Antibody replacements at a tyrosine-bearing site on a lipoyl-binding domain

A tyrosine projecting from a loop marks this site on the target, a lipoyl-binding domain-containing protein from Actinomycetes. An arginine lies on the same loop and acidic residues line the neighbouring strands. The binder is an antibody Fv. All structures and binding effects described here are computed predictions, not measurements.

Target sequence: MVEVLFPMMTGDPQDQGVLTLWLVPDGDAVRPYQVLAEVTIDKFDAEINAPAAGVLTWHVQEGDEVAQGAVIATIA

Starting antibody: VH: DVQLKQSGPGLVQPSQSLSITCTVSGFSLSKKAIHWVRQSPGKGLEWLGVILGAGDPDYNAAFISRLTISKDNSKSQVFFKMNSLQANDTGIYYCGRQDLIVPIAYWGQGTSVTVSS VL: DIQMTQTTSSLSASLGDRVTISCRASQDIYDGVNWYQQKPDGTVKLLIYYADNLASGVPSRFSGSGSGTDYSLTISNLEQEDIATYFCQQDYSTVWTFGGGTKLEIK

This is the structural model for those sequences.
Amino acid sequence: MVEVLFPMMTGDPQDQGVLTLWLVPDGDAVRPYQVLAEVTIDKFDAEINAPAAGVLTWHVQEGDEVAQGAVIATIA
Amino acid sequence: DVQLKQSGPGLVQPSQSLSITCTVSGFSLSKKAIHWVRQSPGKGLEWLGVILGAGDPDYNAAFISRLTISKDNSKSQVFFKMNSLQANDTGIYYCGRQDLIVPIAYWGQGTSVTVSS
Amino acid sequence: DIQMTQTTSSLSASLGDRVTISCRASQDIYDGVNWYQQKPDGTVKLLIYYADNLASGVPSRFSGSGSGTDYSLTISNLEQEDIATYFCQQDYSTVWTFGGGTKLEIK
């Protein structure tokens, strides 16, 4: 099981971001580096890439506020 | 339009470092992942590594000891640096942008590198 | 690492022909294969991703097929602009690997 984390994108670890869009449905299979989601924090947007192959399980929903370094999904 | 333009030296002395800059346009570098691939006569196409939109690099283990990929989002530039070049590092080096599920949807023009004795 | 093998290194065909280029993986890759075209001037273009999906802007005469370890790229109605080298590439593992390429020439 591999955790997918909200990236550390700012110098303040207390800054929270938003998961703005899931691009892969909950429960779907993914490939390494496949784009899973879009996130935003402060003025930064980023795509989140799969760290491994496997089945994706969402831990947060679109629109949720998420701390940097928090688990947003798992891949197993 | 998405473009990736590459610069860097064409001729490198043995044991020296190779530096290539991939300058991108038509998208935000802070958002998209950029991959590096080389083509050599002896080994064909080899994936070297990636720098993700969030800034984390990941490397092919065969190159990790001598390869650094970094970027400057404000300049829309990705930097490729490989140390300790030898003759079998001669080849064409490409940067490329990933698009969603498509691993290398857009390719740079390539940088021809010759390592001569 | 997963080895990708293209046993045909070069292929000659006539305009209008249908050609098939094969690629074999050293293990199951579950459709995790992509196909690229490299023109003689060195420019590289994606043709097919995830085994059988046509990339944007690619003519429909290109198609992909296969499963498990065996995959193919088919070019129907061959045109002069199809002179190129064709590579398969797997993205199933975190270390991406490419086939050795198949050079297509028009006779």
């Amino acid at each position: 099981m591999v955790e997918v984390l909200f990236p550390m994108m700012t110098g303040d670890p207390q800054d929270q971001g938003v998961l703005t869009l899931w691009l892969v449905p909950d429960g779907d299979a993914v490939r390494p580096y496949q784009v899973l989601a879009e996130v935003t924090i402060d003025k930064f947007d980023a795509e989140i890439n799969a760290p491994a192959a496997g089945v994706l399980t969402w831990h947060v929903q679109e629109g949720d506020e998420v701390a940097q370094g928090a688990v947003i999904a798992t891949i197993a | 339009d998405v473009q990736l333009k590459q610069s860097g030296p064409g001729l490198v002395q043995p044991s020296q470092s190779l530096s290539i800059t991939c300058t991108v346009s038509g998208f935000s570098l802070s958002k998209k992942a950029i991959h590096w691939v080389r083509q050599s006569p002896g080994k064909g196409l080899e994936w070297l590594g990636v720098i993700l939109g969030a800034g984390d690099p990941d490397y092919n283990a065969a190159f990790i000891s001598r390869l650094t990929i970094s970027k400057d989002n404000s300049k829309s530039q990705v930097f490729f640096k490989m140390n300790s070049l030898q003759a079998n590092d001669t080849g064409i080096y490409y940067c490329g942008r990933q698009d969603l599920i498509v691993p290398i949807a857009y390719w740079g023009q390539g940088t021809s590198v010759t390592v001569s004795s | 690492d997963i080895q990708m093998t293209q046993t045909t290194s070069s292929l000659s065909a006539s305009l209008g022909d249908r050609v098939t280029i094969s690629c074999r993986a050293s293990q199951d890759i579950y459709d995790g294969v992509n196909w690229y075209q490299q023109k003689p001037d060195g420019t590289v273009k994606l043709l097919i991703y995830y085994a059988d999906n046509l990339a944007s802007g690619v003519p429909s005469r290109f198609s992909g097929s296969g499963s498990g370890t065996d995959y193919s790229l088919t070019i129907s109605n061959l045109e002069q602009e199809d002179i190129a080298t064709y590579f398969c590439q797997q993205d199933y593992s975190t270390v991406w690997t490419f086939g050795g390429g198949t050079k297509l020439e028009i006779k």

Numbering is sequential along each chain. At the start, target Y33 is surrounded by heavy-chain W47, V50, D58 and Q98 and light-chain T94 and W96. Heavy-chain CDR1 faces target E38 and the D45 to E47 strand, while the light chain meets target R31. Each design is built from the best design so far and compared with it.

The first design combines heavy-chain D58L and L100V with light-chain G32S. D58 hydrogen-bonds to target Y33, L100 rests against target V35, and G32 grazes target R31. It ranks worse. Leucine still touches Y33 but cannot form the hydrogen bond, and the salt bridge from heavy-chain K31 to target E38 disappears. Either polar loss could contribute.

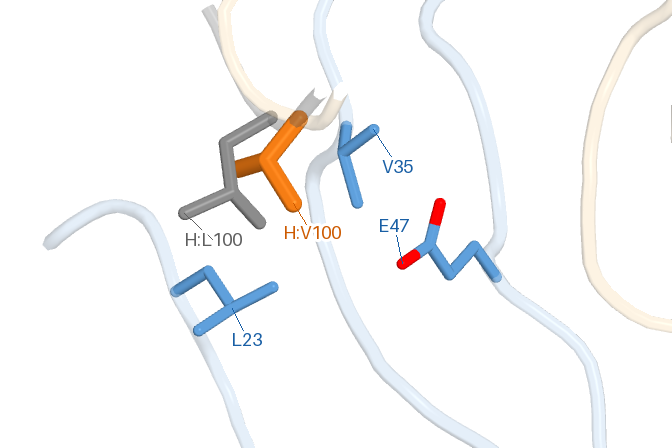
Heavy-chain L100V near target L23, V35 and E47, with the old side chain gray, the new one orange and target residues blue. The close-ups each come from a single predicted structure, whose polar contacts are dashed; the discussion ignores those that don't recur across predictions.

Next come heavy-chain S30E, at a serine skimming target D45 and A46, and light-chain T94S, at a threonine touching target P32 and hydrogen-bonding through its backbone to Y33. The design falls far behind in the prediction. S94 keeps those contacts, but heavy-chain K31 loses its salt bridge and its backbone bond to target E47. A glutamate beside this acidic strand is plausibly repelled.

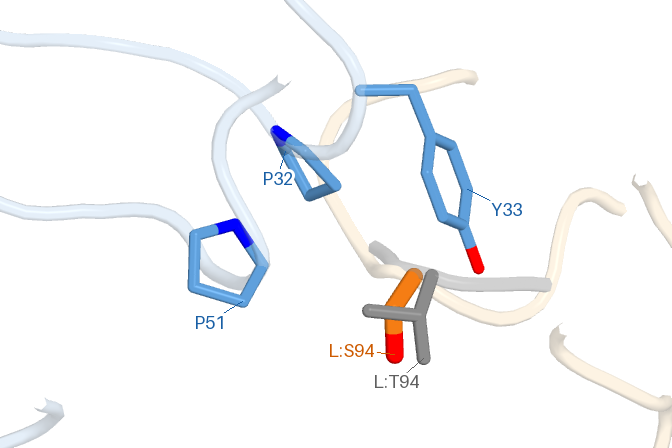
Light-chain T94S beside target P32, Y33 and P51.

Heavy-chain K31F and L100G are tried with light-chain V95E. K31 pairs with target E38 and lies along A46 and E47, L100 touches target V35, and V95 has no lasting contact. This ranks better, and all three replacements carry forward. F31 spreads over target E38, D45, A46 and E47, G100 only brushes the surface, and E95 stays out of contact. Heavy-chain K32 loses its salt bridge to E47, but heavy-chain S30 and A33 gain backbone hydrogen bonds to that residue. The loop may sit more snugly, compensating for the lost charge pairs.

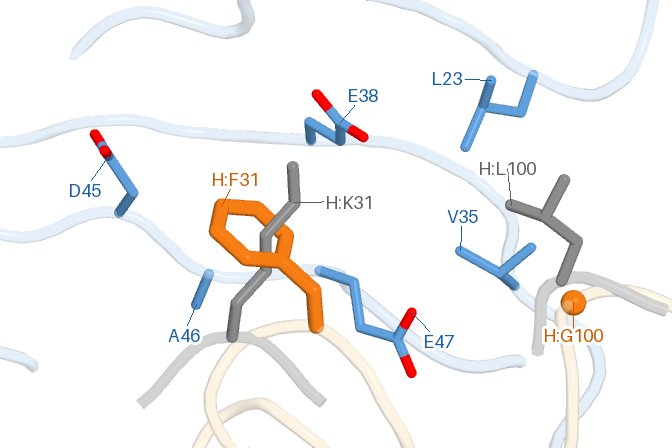
Heavy-chain K31F and L100G with target V35, E38 and D45 to E47.

Heavy-chain L52H and Q98M and light-chain T94Y all change residues touching target Y33, with Q98 and T94 also hydrogen-bonding to it. The result is a far poorer predicted binder, with no reliable placement on the target. Methionine cannot reproduce glutamine's hydrogen bond, and the new rings may crowd the pocket.

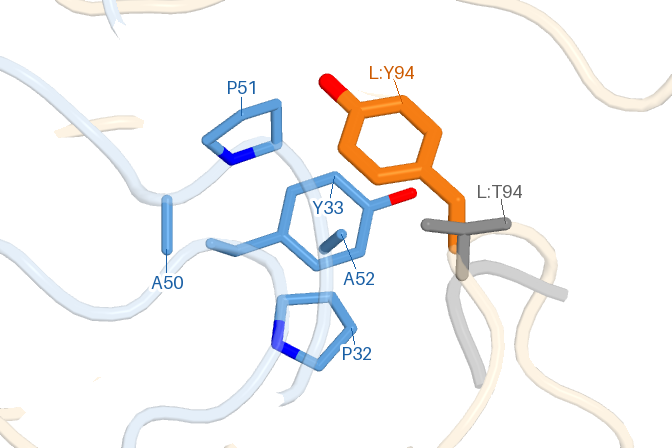
Light-chain T94Y near target P32, Y33 and P51.

Another design makes heavy-chain F31H, over the acidic patch, with light-chain Y49L and Y50I. Y50 leans on target R31 and Y49 grazes it. It ranks far worse, and its binding position is uncertain. Removing aromatic rings beside an arginine could be costly, as could a more polar ring at heavy-chain 31.

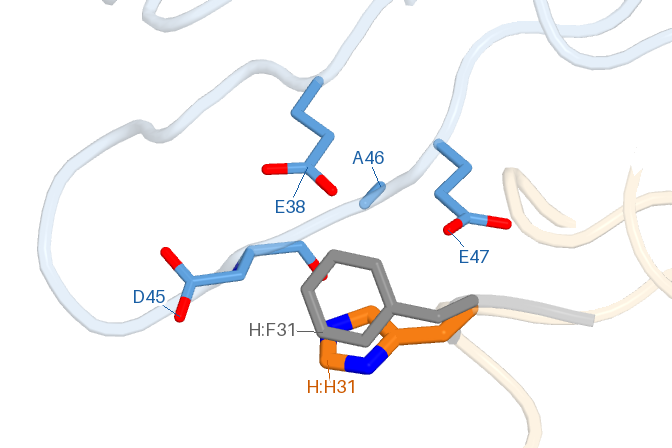
Heavy-chain F31H against target E38 and D45 to E47.

In the heavy chain, K32R, L52F and G100L enlarge residues that respectively skim target E47, touch Y33 and N49, and brush Q34 and V35. The combination is predicted to be strongly deleterious. R32 gains a salt bridge to E47 and L100 reaches V35, but backbone bonds from heavy-chain A33 to E47 and heavy-chain G53 to N49 vanish. The added bulk may hold the loops off the strand.

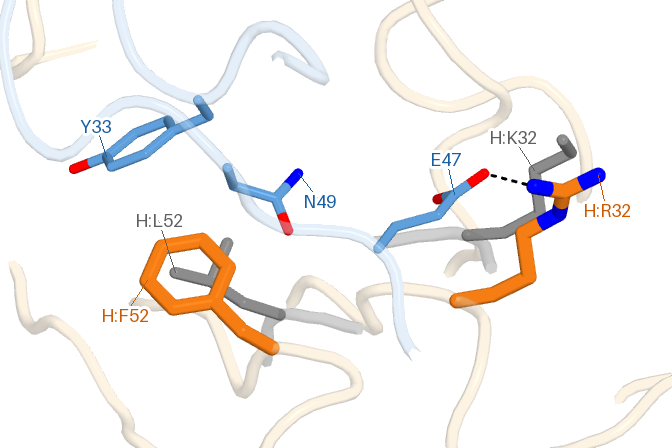
Heavy-chain L52F and K32R with target Y33, E47 and N49.

Heavy-chain S30T, Q98G and G100L follow. S30 bonds backbone to backbone with target E47, Q98 bonds to the backbone of target Y33, and G100 lies lightly by V35. This comes out far behind, without a dependable model of the complex. Glycine removes Q98's bonding side chain, one plausible cause.

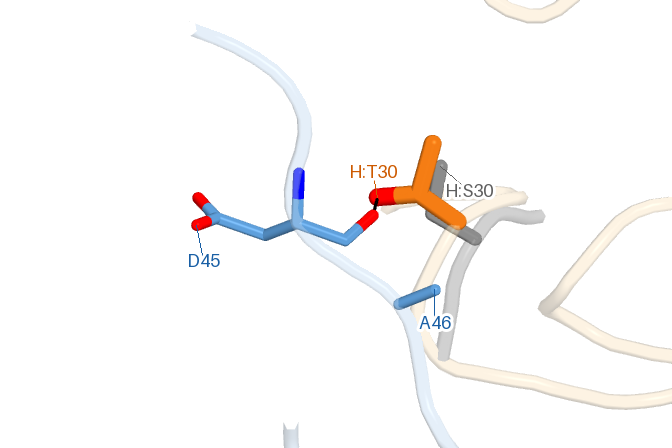
Heavy-chain S30T beside target D45 and A46.

Heavy-chain F31K and G100L restore the starting residues facing the acidic patch and target V35, alongside light-chain A55H, away from the contacts. The design ranks worse. Salt bridges to target E38 and E47 return, and L100 gains a backbone bond to V35, but heavy-chain S30 and A33 lose their bonds to E47. This suggests that F31 and G100 together fit better, though it does not separate them or exclude an effect of H55.

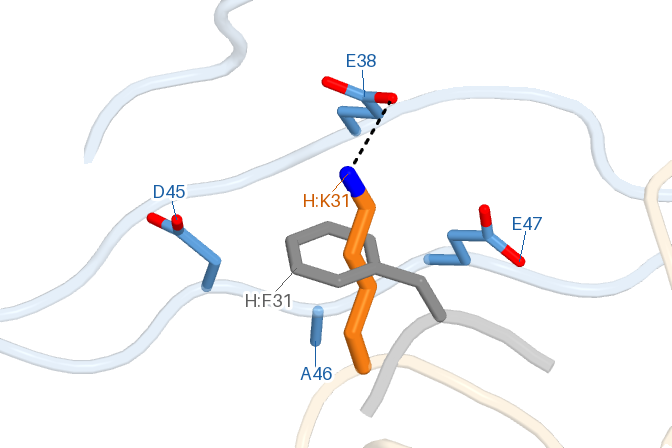
Heavy-chain F31K facing target E38 and D45 to E47.

Light-chain Y50T, D91Q and S93G alter the surroundings of target R31, which touches Y50 and forms a salt bridge with D91. S93 skims target P32. The prediction puts this far behind. T50 hardly reaches the arginine, and neutral Q91 touches it without the salt bridge, so R31 probably loses both aromatic cover and charge compensation.

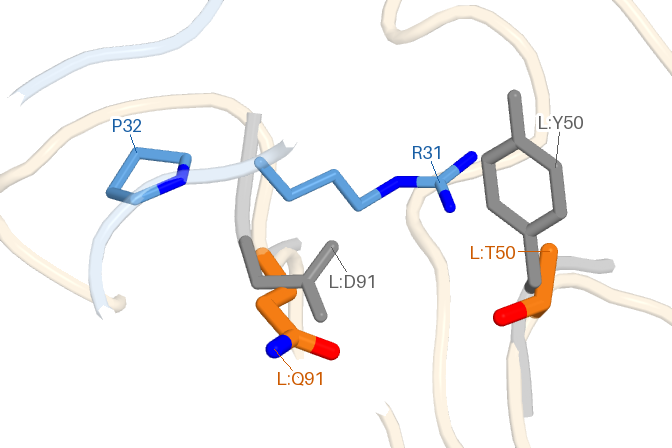
Light-chain D91Q and Y50T near target R31 and P32.

Light-chain Y50W and D91E change the same partners of target R31 while preserving ring and charge. They make a much poorer predicted binder. W50 still contacts R31, but E91 forms no salt bridge, and light-chain Y92 leaves target A53. Charge alone appears insufficient: the longer acid or larger ring may spoil the geometry.

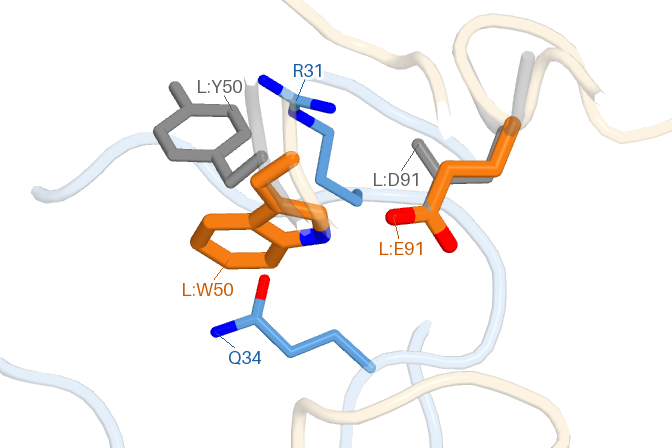
Light-chain D91E and Y50W near target R31 and Q34.

Heavy-chain F31N and K32E, on the acidic patch and near target E47, are joined by light-chain D91E, at the salt bridge to target R31. The design ranks far worse and has no trustworthy docking. Possible causes include the lost ring, an acid facing E47 and the lengthened partner of R31.

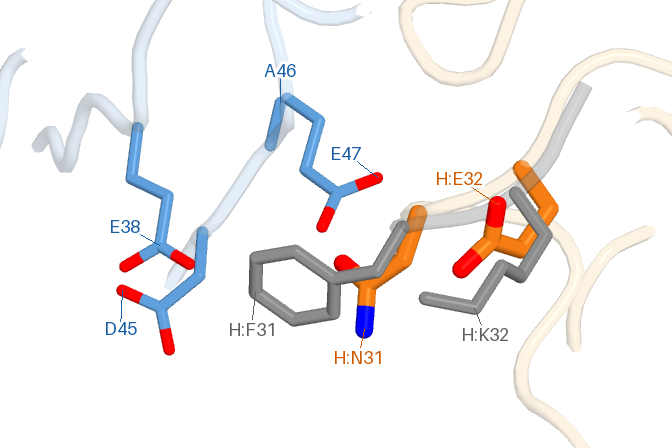
Heavy-chain F31N and K32E by target E38 and D45 to E47.

Heavy-chain K32R and A54F are paired with light-chain W96F. The old residues skim target E47, touch P7 and flank Y33, respectively. These replacements are predicted to be strongly deleterious. F54 reaches further, to target M9 and A46, and F96 still meets Y33, but heavy-chain S30 and A33 lose their bonds to E47. The new ring at 54 may displace CDR1.

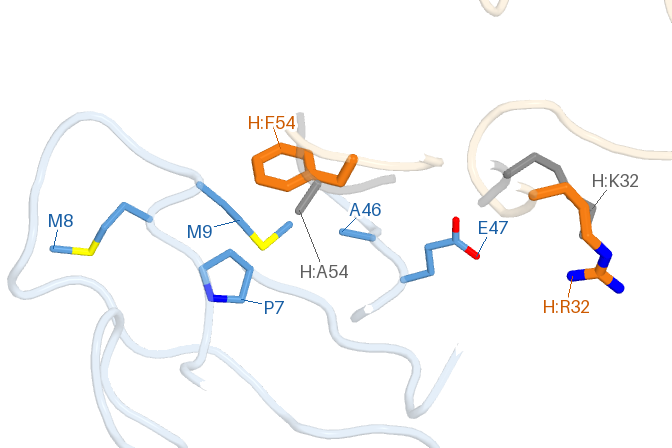
Heavy-chain A54F and K32R near target P7, M9, A46 and E47.

Heavy-chain F31N and H35Y and light-chain D91M change residues contacting the acidic patch, target Y33 and target R31, respectively. The design comes out far behind, its orientation unresolved. Methionine cannot form a salt bridge, and tyrosine may overfill the Y33 pocket.

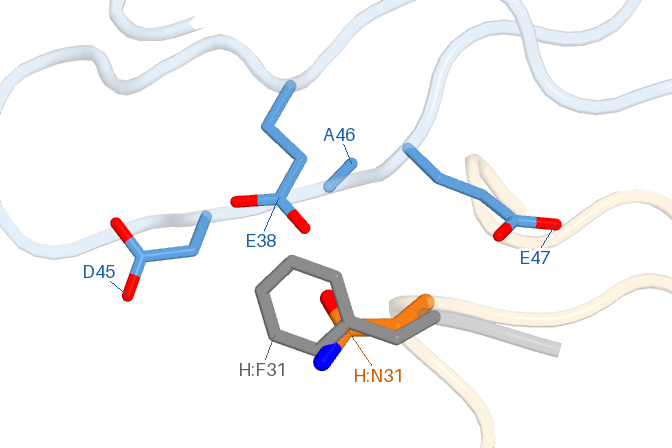
Heavy-chain F31N, laid onto the earlier design's pose, with target E38 and D45 to E47.

Within heavy-chain CDR2 come V50A, L52R and G53Y. V50 and L52 touch target Y33, L52 also meets N49, and G53 bonds to N49 through its backbone. This ranks far worse, with no credible bound arrangement. The pocket presumably loses hydrophobic lining, while a tyrosine may not fit where glycine approaches the strand.

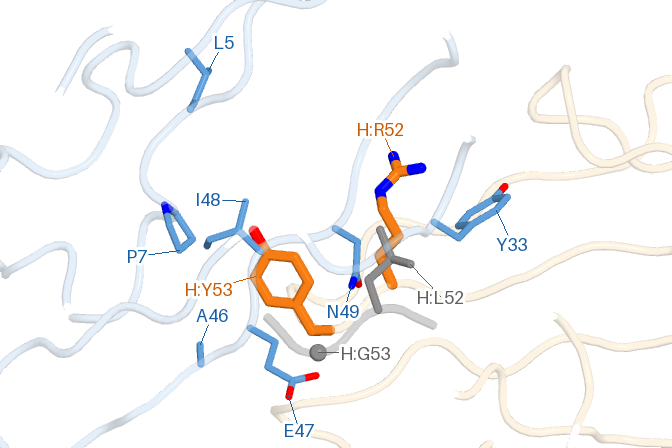
Heavy-chain G53Y and L52R near target Y33, E47 and N49.

Heavy-chain S30T, at the backbone bond to target E47, is combined with light-chain Y49R and D91H, which replace a light contact and the salt bridge with target R31. It is a far poorer predicted binder and cannot be placed reliably. Removing an acid and adding a positive charge near R31 is probably unfavourable.

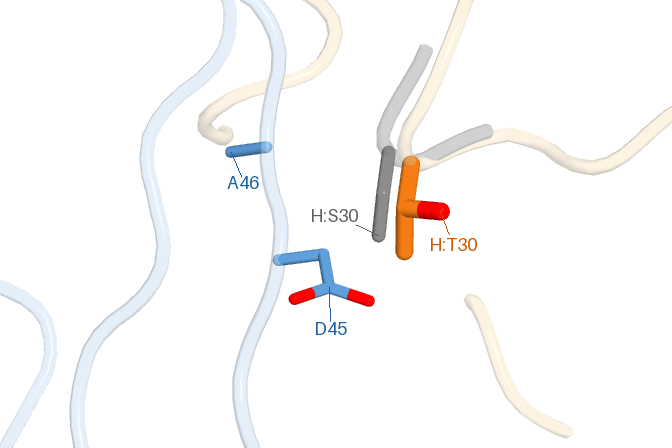
Heavy-chain S30T, laid onto the earlier design's pose, beside target D45 and A46.

Heavy-chain S30A accompanies light-chain N34Y and Y92F. S30 bonds to target E47, N34 grazes target R31, and Y92 touches target A53. The design ranks far worse, and the complex is too uncertain to read contacts from. Crowding by the new tyrosine or the loss of hydroxyl groups might be responsible.

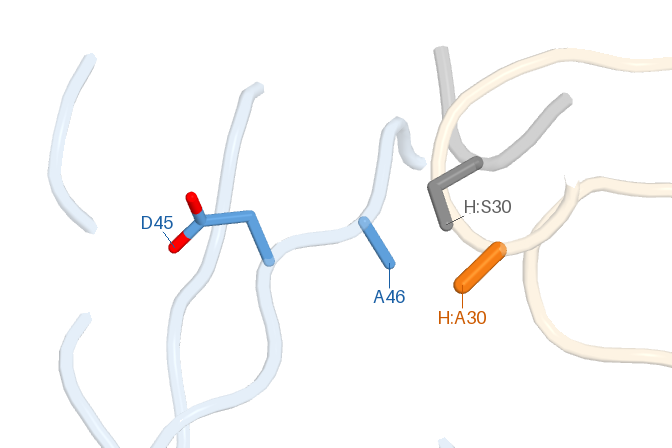
Heavy-chain S30A next to target D45 and A46.

Heavy-chain D58N changes a hydrogen-bond partner of target Y33, while heavy-chain I101D changes a residue that touches target Q34 and bonds through its backbone to R31. The pair is predicted to be beneficial and is kept. N58 preserves the hydrogen bond, and D101 still touches Q34, although its bond to R31 is absent in this model. No new contact explains the gain. Moving a negative charge toward the arginine's side of the site may help.

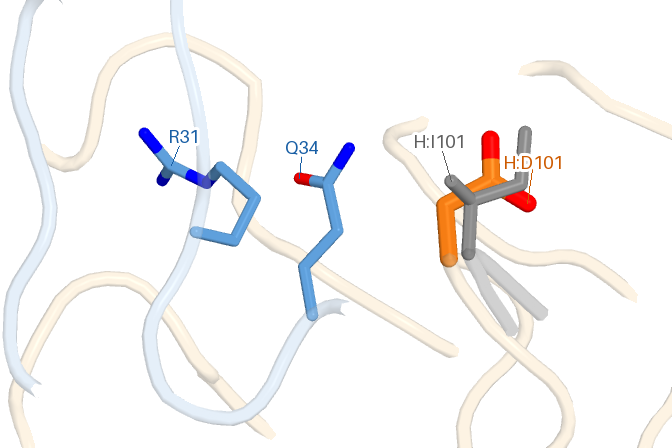
Heavy-chain I101D near target R31 and Q34.

Heavy-chain K32R and P57T are tried with light-chain G32A. K32 skims target E47, P57 makes no lasting contact, and G32 grazes target R31. This comes out ahead in the prediction, and all three are kept. A32 now sits against R31, while R32 and T57 add no contacts. The methyl group may fill a small gap, though its effect is not isolated. K32R also appeared in two much poorer designs, so its own value is unclear.

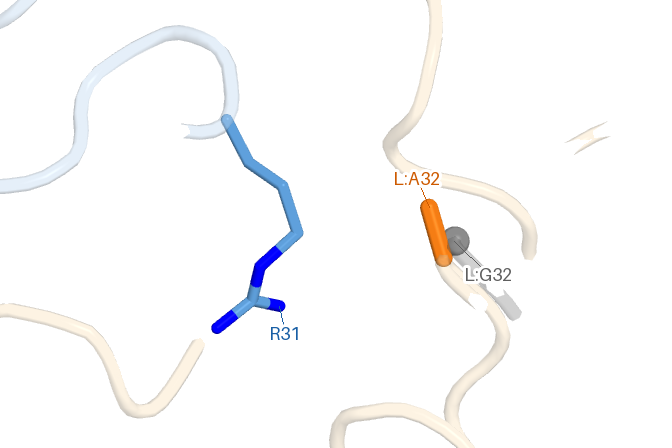
Light-chain G32A beside target R31.

That design is the best overall and ranks far better than the start, with a confidently predicted interface. It carries heavy-chain K31F, K32R, P57T, D58N, L100G and I101D and light-chain G32A and V95E. Its model shows backbone bonds from heavy-chain G100 to target V35 and from D101 to R31.

Final antibody: VH: DVQLKQSGPGLVQPSQSLSITCTVSGFSLSFRAIHWVRQSPGKGLEWLGVILGAGDTNYNAAFISRLTISKDNSKSQVFFKMNSLQANDTGIYYCGRQDGDVPIAYWGQGTSVTVSS VL: DIQMTQTTSSLSASLGDRVTISCRASQDIYDAVNWYQQKPDGTVKLLIYYADNLASGVPSRFSGSGSGTDYSLTISNLEQEDIATYFCQQDYSTEWTFGGGTKLEIK

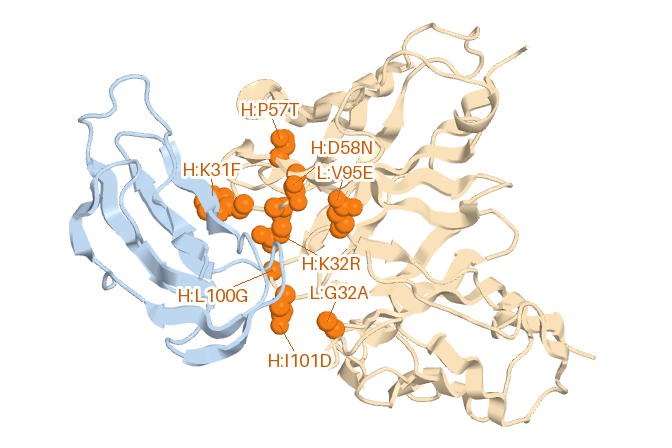
The final complex, with the target pale blue, the antibody pale orange and side chains that differ from the start as orange spheres.

Since replacements always came in groups, the predictions support patterns more firmly than single choices. Around target Y33 they favor a close-fitting pocket of heavy-chain H35, W47, V50 and L52 and light-chain T94 and W96, with hydrogen-bonding side chains at heavy-chain 58 and 98. For target R31 they favor a short acid at light-chain 91, tyrosine at light-chain 50 and alanine at light-chain 32.

Along the target's acidic strand, they favor phenylalanine at heavy-chain 31 and small heavy-chain S30, G53 and A54, which appear to let the backbone reach E47 and N49. Near target Q34 and V35, the preferred design has glycine and aspartate at heavy-chain 100 and 101. The predictions argue against adding acids to heavy-chain CDR1, replacing light-chain D91, crowding the tyrosine pocket, or gaining a salt bridge at the expense of the backbone bonds along the strand.